Editing a nanobody against a winged helix-turn-helix regulator

The target is a winged helix-turn-helix transcriptional regulator from Bacillales: MVTIDLDTKVKFLHGLSHKTRNQILECIKDREKTVSEIVTDMKASQSNISQHLSCLKDCGLIVGRQEGKYIYYSLRNQQVRDLLSMIDIVLADVQNDIASCKNFVQGGDC

The starting nanobody, numbered sequentially along its chain, is: QVQLQESGGGLVQAGGSLRLSCAASGSTSNIEIWGWYRQAPGKQRELVAAILDEGSILYANSVKGRFTISRDNAANTVYLQMNSLKPEDTAVYYCNVIVRLPGGGKEYYWGQGTQVTVSS

A model of the two together, with the target as the first chain:
């Protein structure tokens, strides 16, 4: 029997709780990409993208496939892809409530 | 940038069938998710069915086996075939699309709604 506690679930959700990490997930949603491709698509710094990729990988959201000197990043699996889609479906109903939340700030608690 | 036009609603006896259509026009190339929602009087709007990214299909438990969502990509149209209708299916039915933007944002578009009334 394997138990997954609430702390593990919260740590996983923190992997999703960042604007740049969500942009990366959308950037690689349709195909795997190298760091350079992601940097180009997002017009961001390589060091910043690399830090967020490490976080996403450590949280189990993405995988890296090494081929020669390059690492190609993709979503871990279809379940992660479906999770992202379900978040968007939920937001269709709740986006106005979230936009009105005065205690919610980018990067802060609500 | 996306306009949605629903059609096919109406009055039908319990046990009957209706087919809803939702035609999308405008900037439709980045539509990622197609959905049907419904809202009965005094209730919150609820998801009925959706076609997810890459074609996966989701149904509310209350409609599984009775409703079928489908899409005609050439016509930019999504359909909801509603069979074995019950009075509790009475609602305004809304088409929704979720459009993927550059940079990861999403735009949400809603149709005007079409009334479905199921009489006993």

All structures and binding effects here are computed predictions, not experimental observations.

Design 1. Is Arg100Trp, in the binder's CDR3, an improvement over the starting sequence, our first reference?

Result: No, it is a predicted step backward. Arg100 forms salt bridges with the target's Glu26 and Asp30 and lies against Lys29. Tryptophan cannot be placed with confidence, so its contacts are unknown, but losing a positive charge beside these acids is a likely cause.

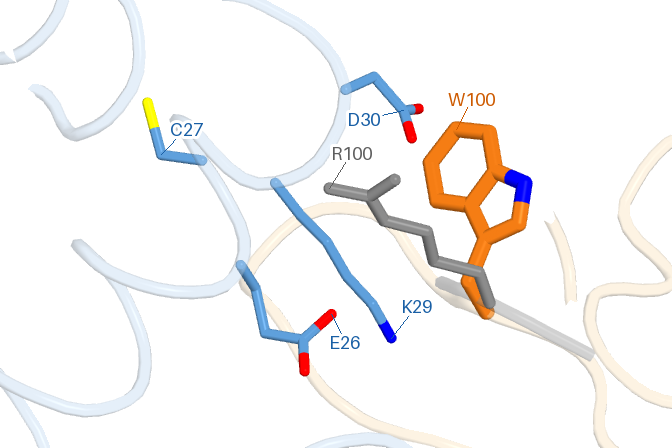
Arg100Trp near the target's Glu26, Lys29 and Asp30, with the old side chain gray, the new one orange and target residues blue. These views use one predicted model apiece and draw its polar contacts as dashes; only those that persist from model to model count as bonds in the text.

Design 2. Is there any binding penalty from Gly103Leu in CDR3?

Result: None; the prediction is a bonus. Leucine keeps glycine's backbone hydrogen bond to the target's Gln23 and also reaches Met42, plausibly burying some nonpolar surface. This design becomes the reference.

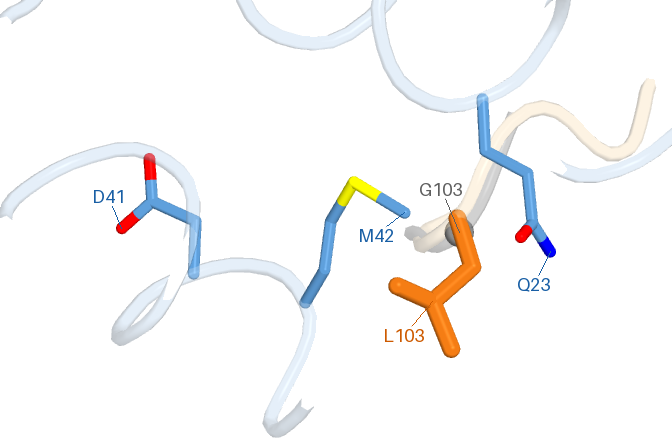
Gly103Leu with the target's Gln23, Asp41 and Met42.

Design 3. Is Glu54Gly + Gly105Tyr, in CDR2 and CDR3, a gain, a loss or neutral for binding?

Result: A predicted gain. Position 54 gives up its salt bridge to the target's Arg81, while position 105, previously without a lasting contact, hydrogen-bonds to Lys19. The binder's Ser56 gains a hydrogen bond to the target's Asp82, and its Tyr108 trades one to the Asp88 backbone for contact with Gln95. Neither edit can be credited alone, and both enter the reference.

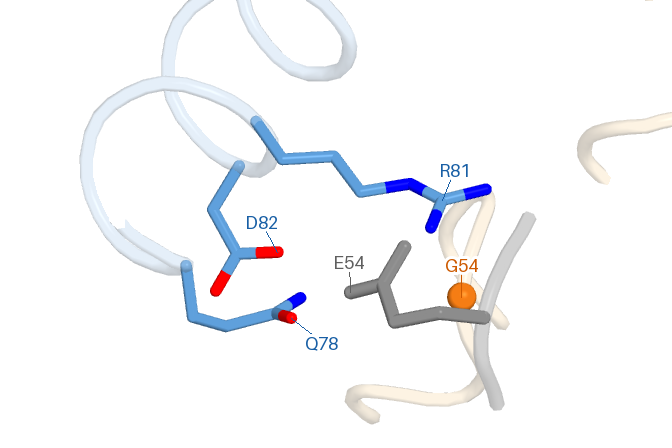
Glu54Gly with the target's Gln78, Arg81 and Asp82.

Design 4. Is the Leu103Pro variant going to bind the target worse?

Result: Yes, worse in the prediction. The backbone bond to the target's Gln23 survives, but proline touches Cys27 instead of Met42. Its shorter reach or its constraint on the loop may be responsible. Leucine stays.

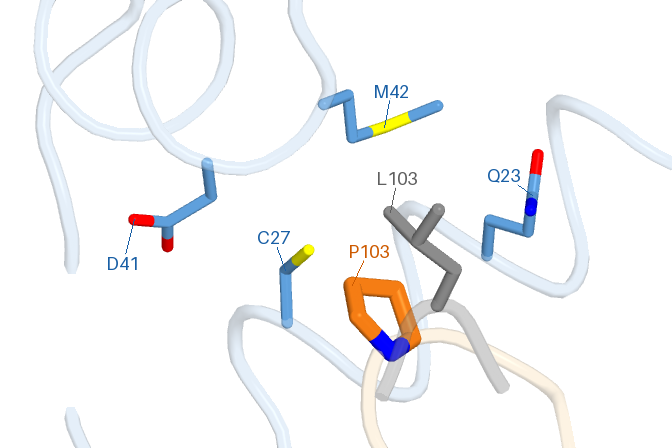
Leu103Pro with the target's Gln23, Cys27, Asp41 and Met42.

Design 5. Does Ile33Val + Lys106His, in CDR1 and CDR3, weaken or strengthen the association?

Result: It greatly weakens the modelled association. Valine keeps isoleucine's contact with the target's Ile89 but loses Ser85. Lys106 bridges the target's Glu26 and Asp88, whereas the shorter, mostly uncharged histidine hydrogen-bonds only to Asp88. The binder's Leu103 also leaves Met42. The lost salt bridges are a plausible cause, though the edits are not separated. Neither is kept.

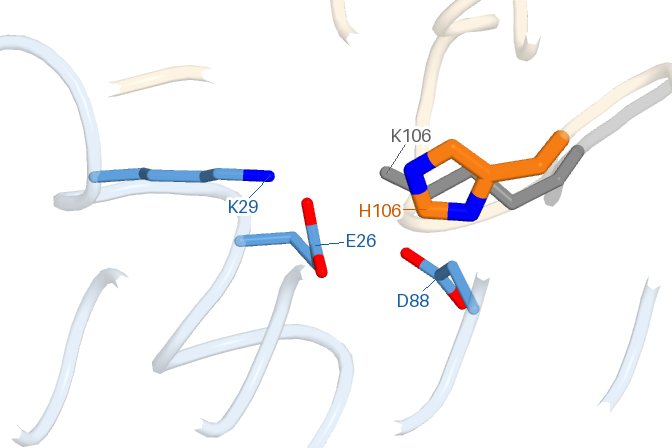
Lys106His with the target's Glu26, Lys29 and Asp88.

Design 6. Would Glu32Asp, in CDR1, outcompete the reference for the target?

Result: Plausibly not; they are predicted to be evenly matched. The shorter acid loses the salt bridge to the target's Lys29 and remains near the like charges of Glu26 and Asp88. That bridge appears to contribute little. The reference keeps Glu32.

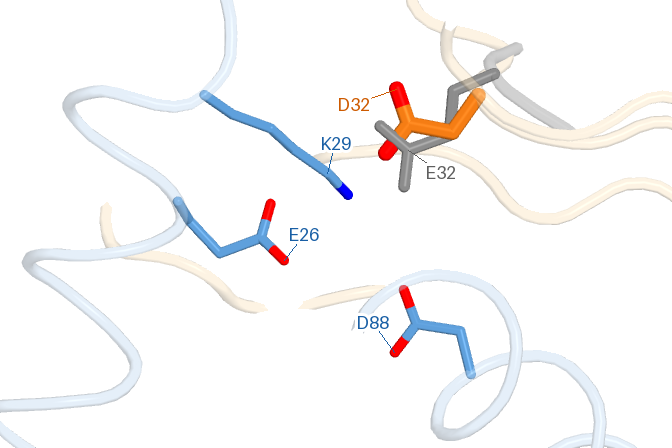
Glu32Asp with the target's Glu26, Lys29 and Asp88.

Design 7. Is Glu32Asn + Lys106Phe an improvement over the reference?

Result: No, it is a large predicted step backward. Asparagine removes the charge at 32 and only grazes the target's Lys29. Phenylalanine rests against Asp88 but cannot form lysine's salt bridges to it and Glu26. The binder's Tyr108 and Trp110 also lose the target's Leu91 and Ala92, respectively. Design 6 tolerates losing the Lys29 bridge, so suspicion falls on replacing Lys106, without proof.

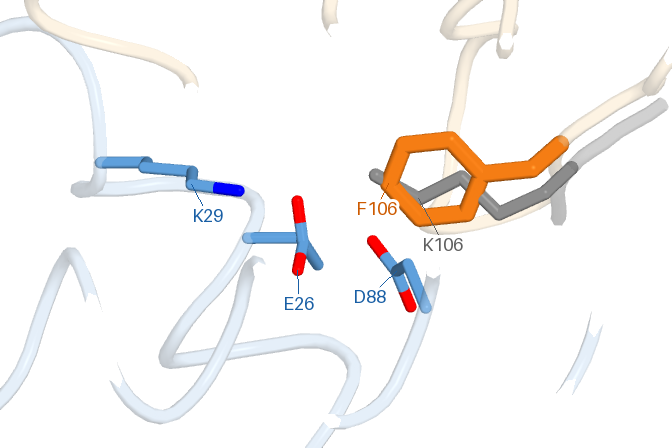
Lys106Phe with the target's Glu26, Lys29 and Asp88.

Design 8. Does Tyr108His, in CDR3, carry any binding penalty?

Result: None is predicted, and no bonus either. Tyrosine lies against the target's Leu91, Ala92 and Gln95. The smaller ring keeps the latter two, suggesting that Leu91 is dispensable. The reference is unchanged.

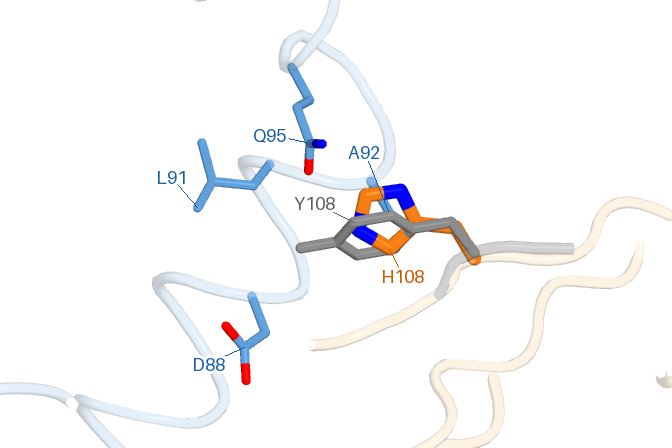
Tyr108His with the target's Asp88, Leu91, Ala92 and Gln95.

Design 9. Should Tyr108Phe be labelled a gain, a loss or neutral?

Result: Neutral, as modelled. Phenylalanine covers the same target residues, Leu91, Ala92 and Gln95, so tyrosine's hydroxyl seems to add little. The edit is not adopted.

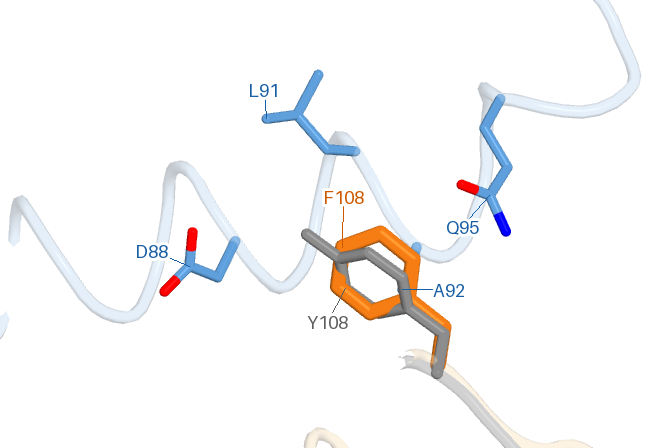
Tyr108Phe with the target's Asp88, Leu91, Ala92 and Gln95.

Design 10. Will the Gly54Asp variant bind worse?

Result: No, it is expected to bind about equally. Where glycine hardly meets the target, aspartate forms a salt bridge with Arg81 and a hydrogen bond with Gln78. It also approaches the like-charged Asp82, which loses its contacts with the binder's Leu52 and Ser56. These effects may cancel, and glycine stays.

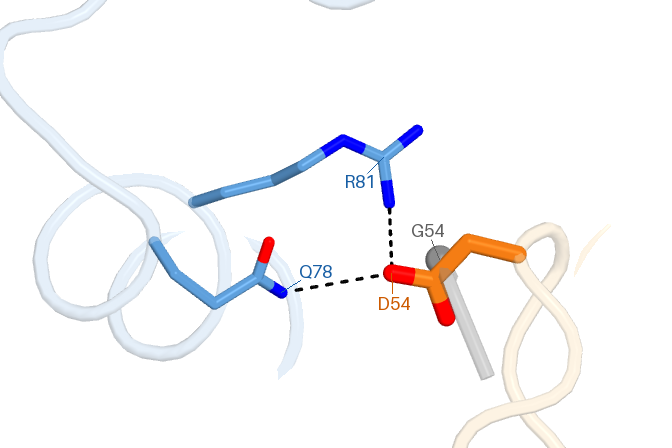
Gly54Asp with the target's Gln78 and Arg81.

Design 11. Does Ile33Phe + Asp53Ile, in CDR1 and CDR2, weaken or strengthen binding?

Result: It weakens predicted binding. Phe33 retains the target's Ile89 but not Ser85. Ile53 touches Lys29 and Arg81 without the salt bridges that aspartate makes to them. The binder's Ile98, Tyr108 and Trp110 lose contacts along the target's Ile89 to Ala92 stretch, although Tyr108 regains its bond to the Asp88 backbone. Lost charge pairing, added bulk or both could explain the decline.

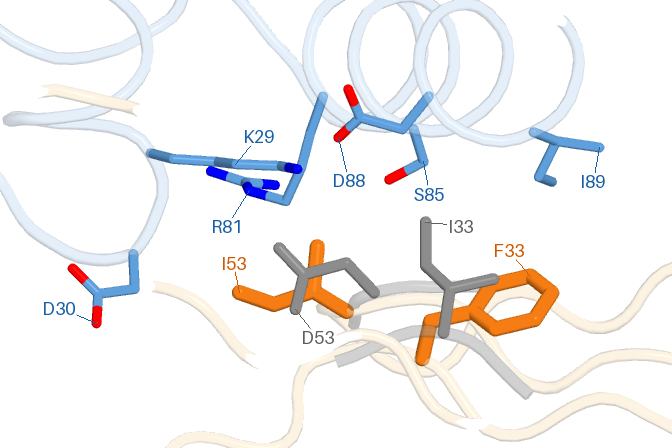
Ile33Phe + Asp53Ile with the target's Lys29, Asp30, Arg81, Ser85, Asp88 and Ile89.

Design 12. Would Tyr108Trp outcompete the reference?

Result: Plausibly not; the two look even in the prediction. Tryptophan keeps the target's Ala92 and Gln95 but loses Leu91, and the binder's Trp110 slips off Ala92. A larger ring brings no apparent benefit and is not adopted.

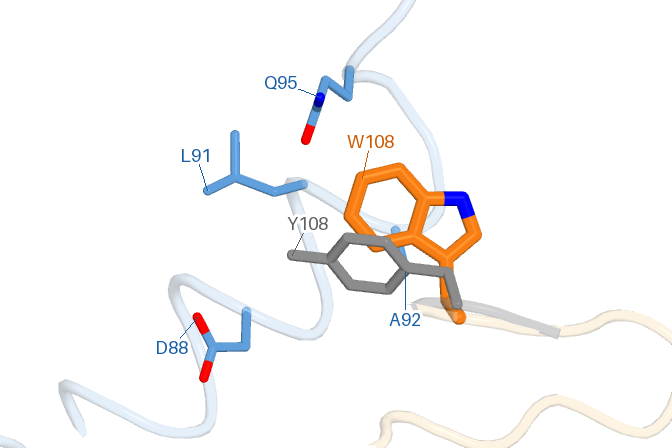
Tyr108Trp with the target's Asp88, Leu91, Ala92 and Gln95.

Design 13. Does Tyr108Val improve on the reference?

Result: Yes, it is a predicted improvement. Valine keeps only the target's Ala92, giving up Leu91 and Gln95. The binder's Leu103 also leaves Met42, and Lys106 sits less closely against Asp88 while keeping its salt bridges. These losses do not explain the gain; perhaps a compact, branched side chain suits the local backbone better than a ring does. This design becomes the reference.

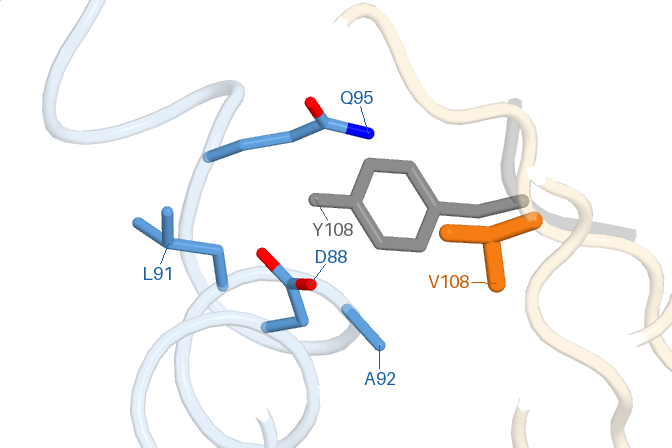
Tyr108Val with the target's Asp88, Leu91, Ala92 and Gln95.

Design 14. Is there a binding penalty from Ile98Trp in CDR3?

Result: Yes, a large predicted penalty. Tryptophan keeps isoleucine's contacts with the target's Asp88 and Ile89 and adds Ala92. Elsewhere, the binder's framework Arg45 loses its salt bridge to Asp93, its Asp53 shifts toward Arg81, and its Gly54 and Leu103 pick up Asp82 and Met42. Such scattered changes suggest that the bulky ring alters how the whole binder sits. Isoleucine stays.

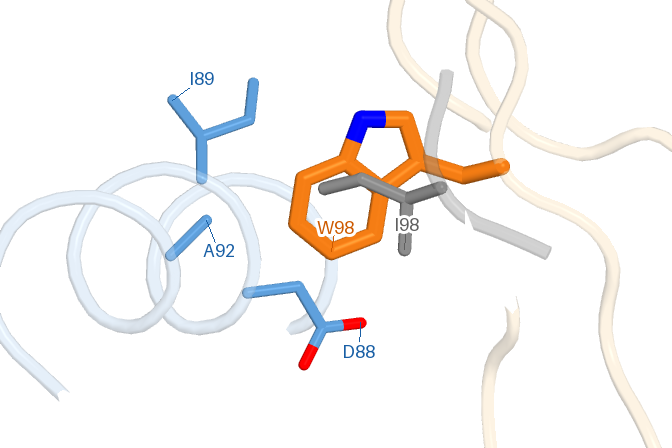
Ile98Trp with the target's Asp88, Ile89 and Ala92.

Design 15. Does Leu52Asn + Tyr105Gln, in CDR2 and CDR3, count as a gain, a loss or neutral?

Result: A predicted loss. Asparagine replaces leucine's packing against the target's Asp82 and Ser85 with hydrogen bonds, while glutamine loses tyrosine's bond to Lys19 and finds no stable partner. The binder's Asp53 parts from Lys29, and its Ile98 moves from Ile89 to Ala92 as Leu47 meets Ile89. Either edit could be responsible, and neither is kept.

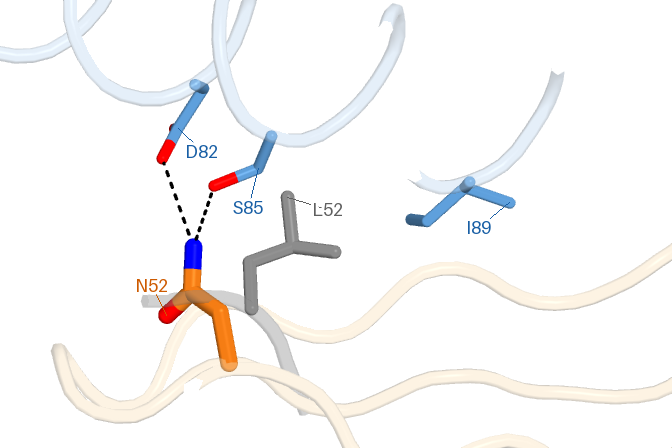
Leu52Asn with the target's Asp82, Ser85 and Ile89.

Design 16. Is Gly104Val, in CDR3, going to bind worse?

Result: Yes, it is predicted to be worse. Glycine only brushes the target's Glu26, whereas valine presses against it and Gln23. Although the binder's Arg100 gains a salt bridge to Glu26, its Leu103 and Tyr105 lose their hydrogen bonds to Gln23 and Lys19. The loop probably needs glycine's small size or flexibility to place these neighbors.

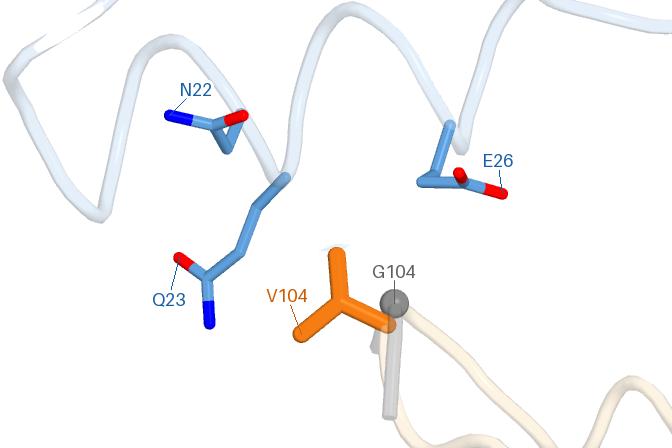
Gly104Val with the target's Asn22, Gln23 and Glu26.

Design 17. Does Leu52Arg weaken or strengthen the association?

Result: It weakens it in the model. Arginine abandons leucine's contacts with the target's Asp82 and Ser85 and settles against Arg81, near Lys29, both also positive. The binder's Asp53 loses its bridge to Lys29. New framework contacts, from Tyr37 and Leu47 to the target's Ile89 and Asp93, apparently cannot offset the repulsion and lost packing. Leucine stays.

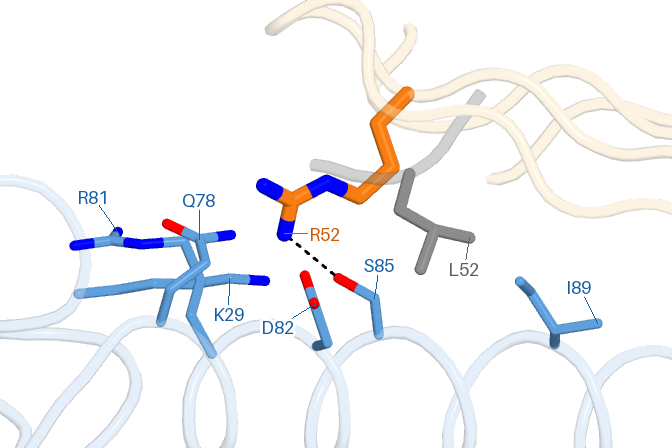
Leu52Arg with the target's Lys29, Gln78, Arg81, Asp82, Ser85 and Ile89.

Design 18. Would Ile33Gln outcompete the reference?

Result: Plausibly not; the prediction has them level. Glutamine preserves isoleucine's contacts with the target's Ser85 and Ile89 and adds a hydrogen bond to the Ser85 backbone, while the binder's Asp53 fits less closely against Lys29. A polar side chain seems acceptable if it covers the same surface. The reference keeps isoleucine.

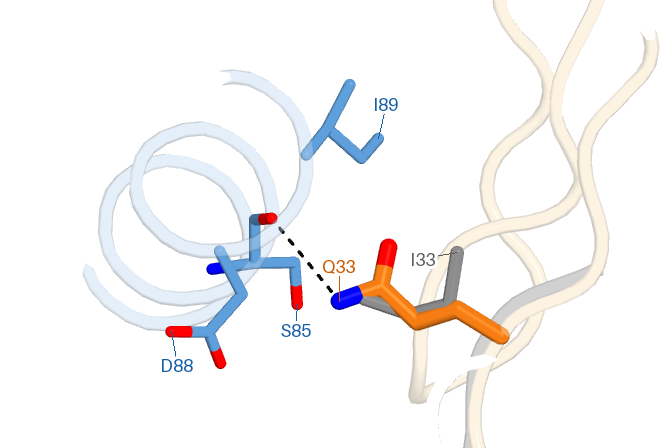
Ile33Gln with the target's Ser85, Asp88 and Ile89.

Design 19. Is Leu58Val, in CDR2, an improvement over the reference?

Result: No, it is predicted to be on par. The shorter valine loses the target's Met86, but the binder's Leu52 takes up that contact, which may compensate. The edit is not adopted.

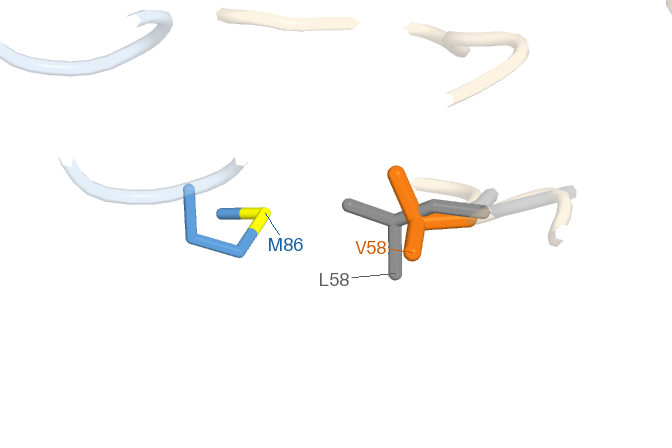
Leu58Val with the target's Met86.

The best design overall is design 13, which carries Glu54Gly + Gly103Leu + Gly105Tyr + Tyr108Val. It has a confidently modelled interface and is predicted to bind far better than the start.

Its sequence is: QVQLQESGGGLVQAGGSLRLSCAASGSTSNIEIWGWYRQAPGKQRELVAAILDGGSILYANSVKGRFTISRDNAANTVYLQMNSLKPEDTAVYYCNVIVRLPLGYKEVYWGQGTQVTVSS

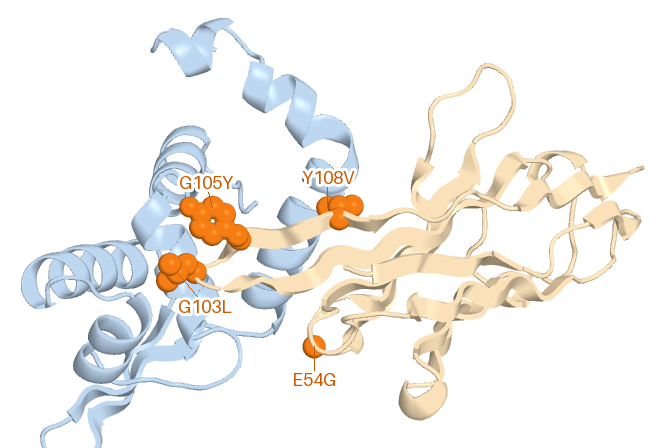
The final complex, with the target pale blue, the binder pale orange and side chains that differ from the start as orange spheres.

Against this target, the predictions favor matched charges: binder Arg100 beside the target's Glu26 and Asp30, Lys106 between Glu26 and Asp88, and Asp53 between Lys29 and Arg81. The evidence for the latter two comes only from paired edits. The binder's Arg45 also pairs with Asp93, though it is never edited.

Along the target helix from Asp82 to Ala92, the predictions favor modest aliphatic side chains on the binder: Leu52, Ile98 and Val108, with isoleucine or glutamine at 33. In CDR3 they favor Leu103 and Gly104, with the backbone bonded to the target's Gln23, and Tyr105 reaching Lys19, a residue whose benefit is seen only together with Gly54. Binder positions 32, 54 and 58 tolerate the modest single changes tried.

The choices to avoid are tryptophan at 98 or 100, arginine at 52, proline at 103, valine at 104 and, less certainly, removing the charge at 53 or 106. Extra contacts alone do not ensure better predicted binding, especially when they displace existing ones.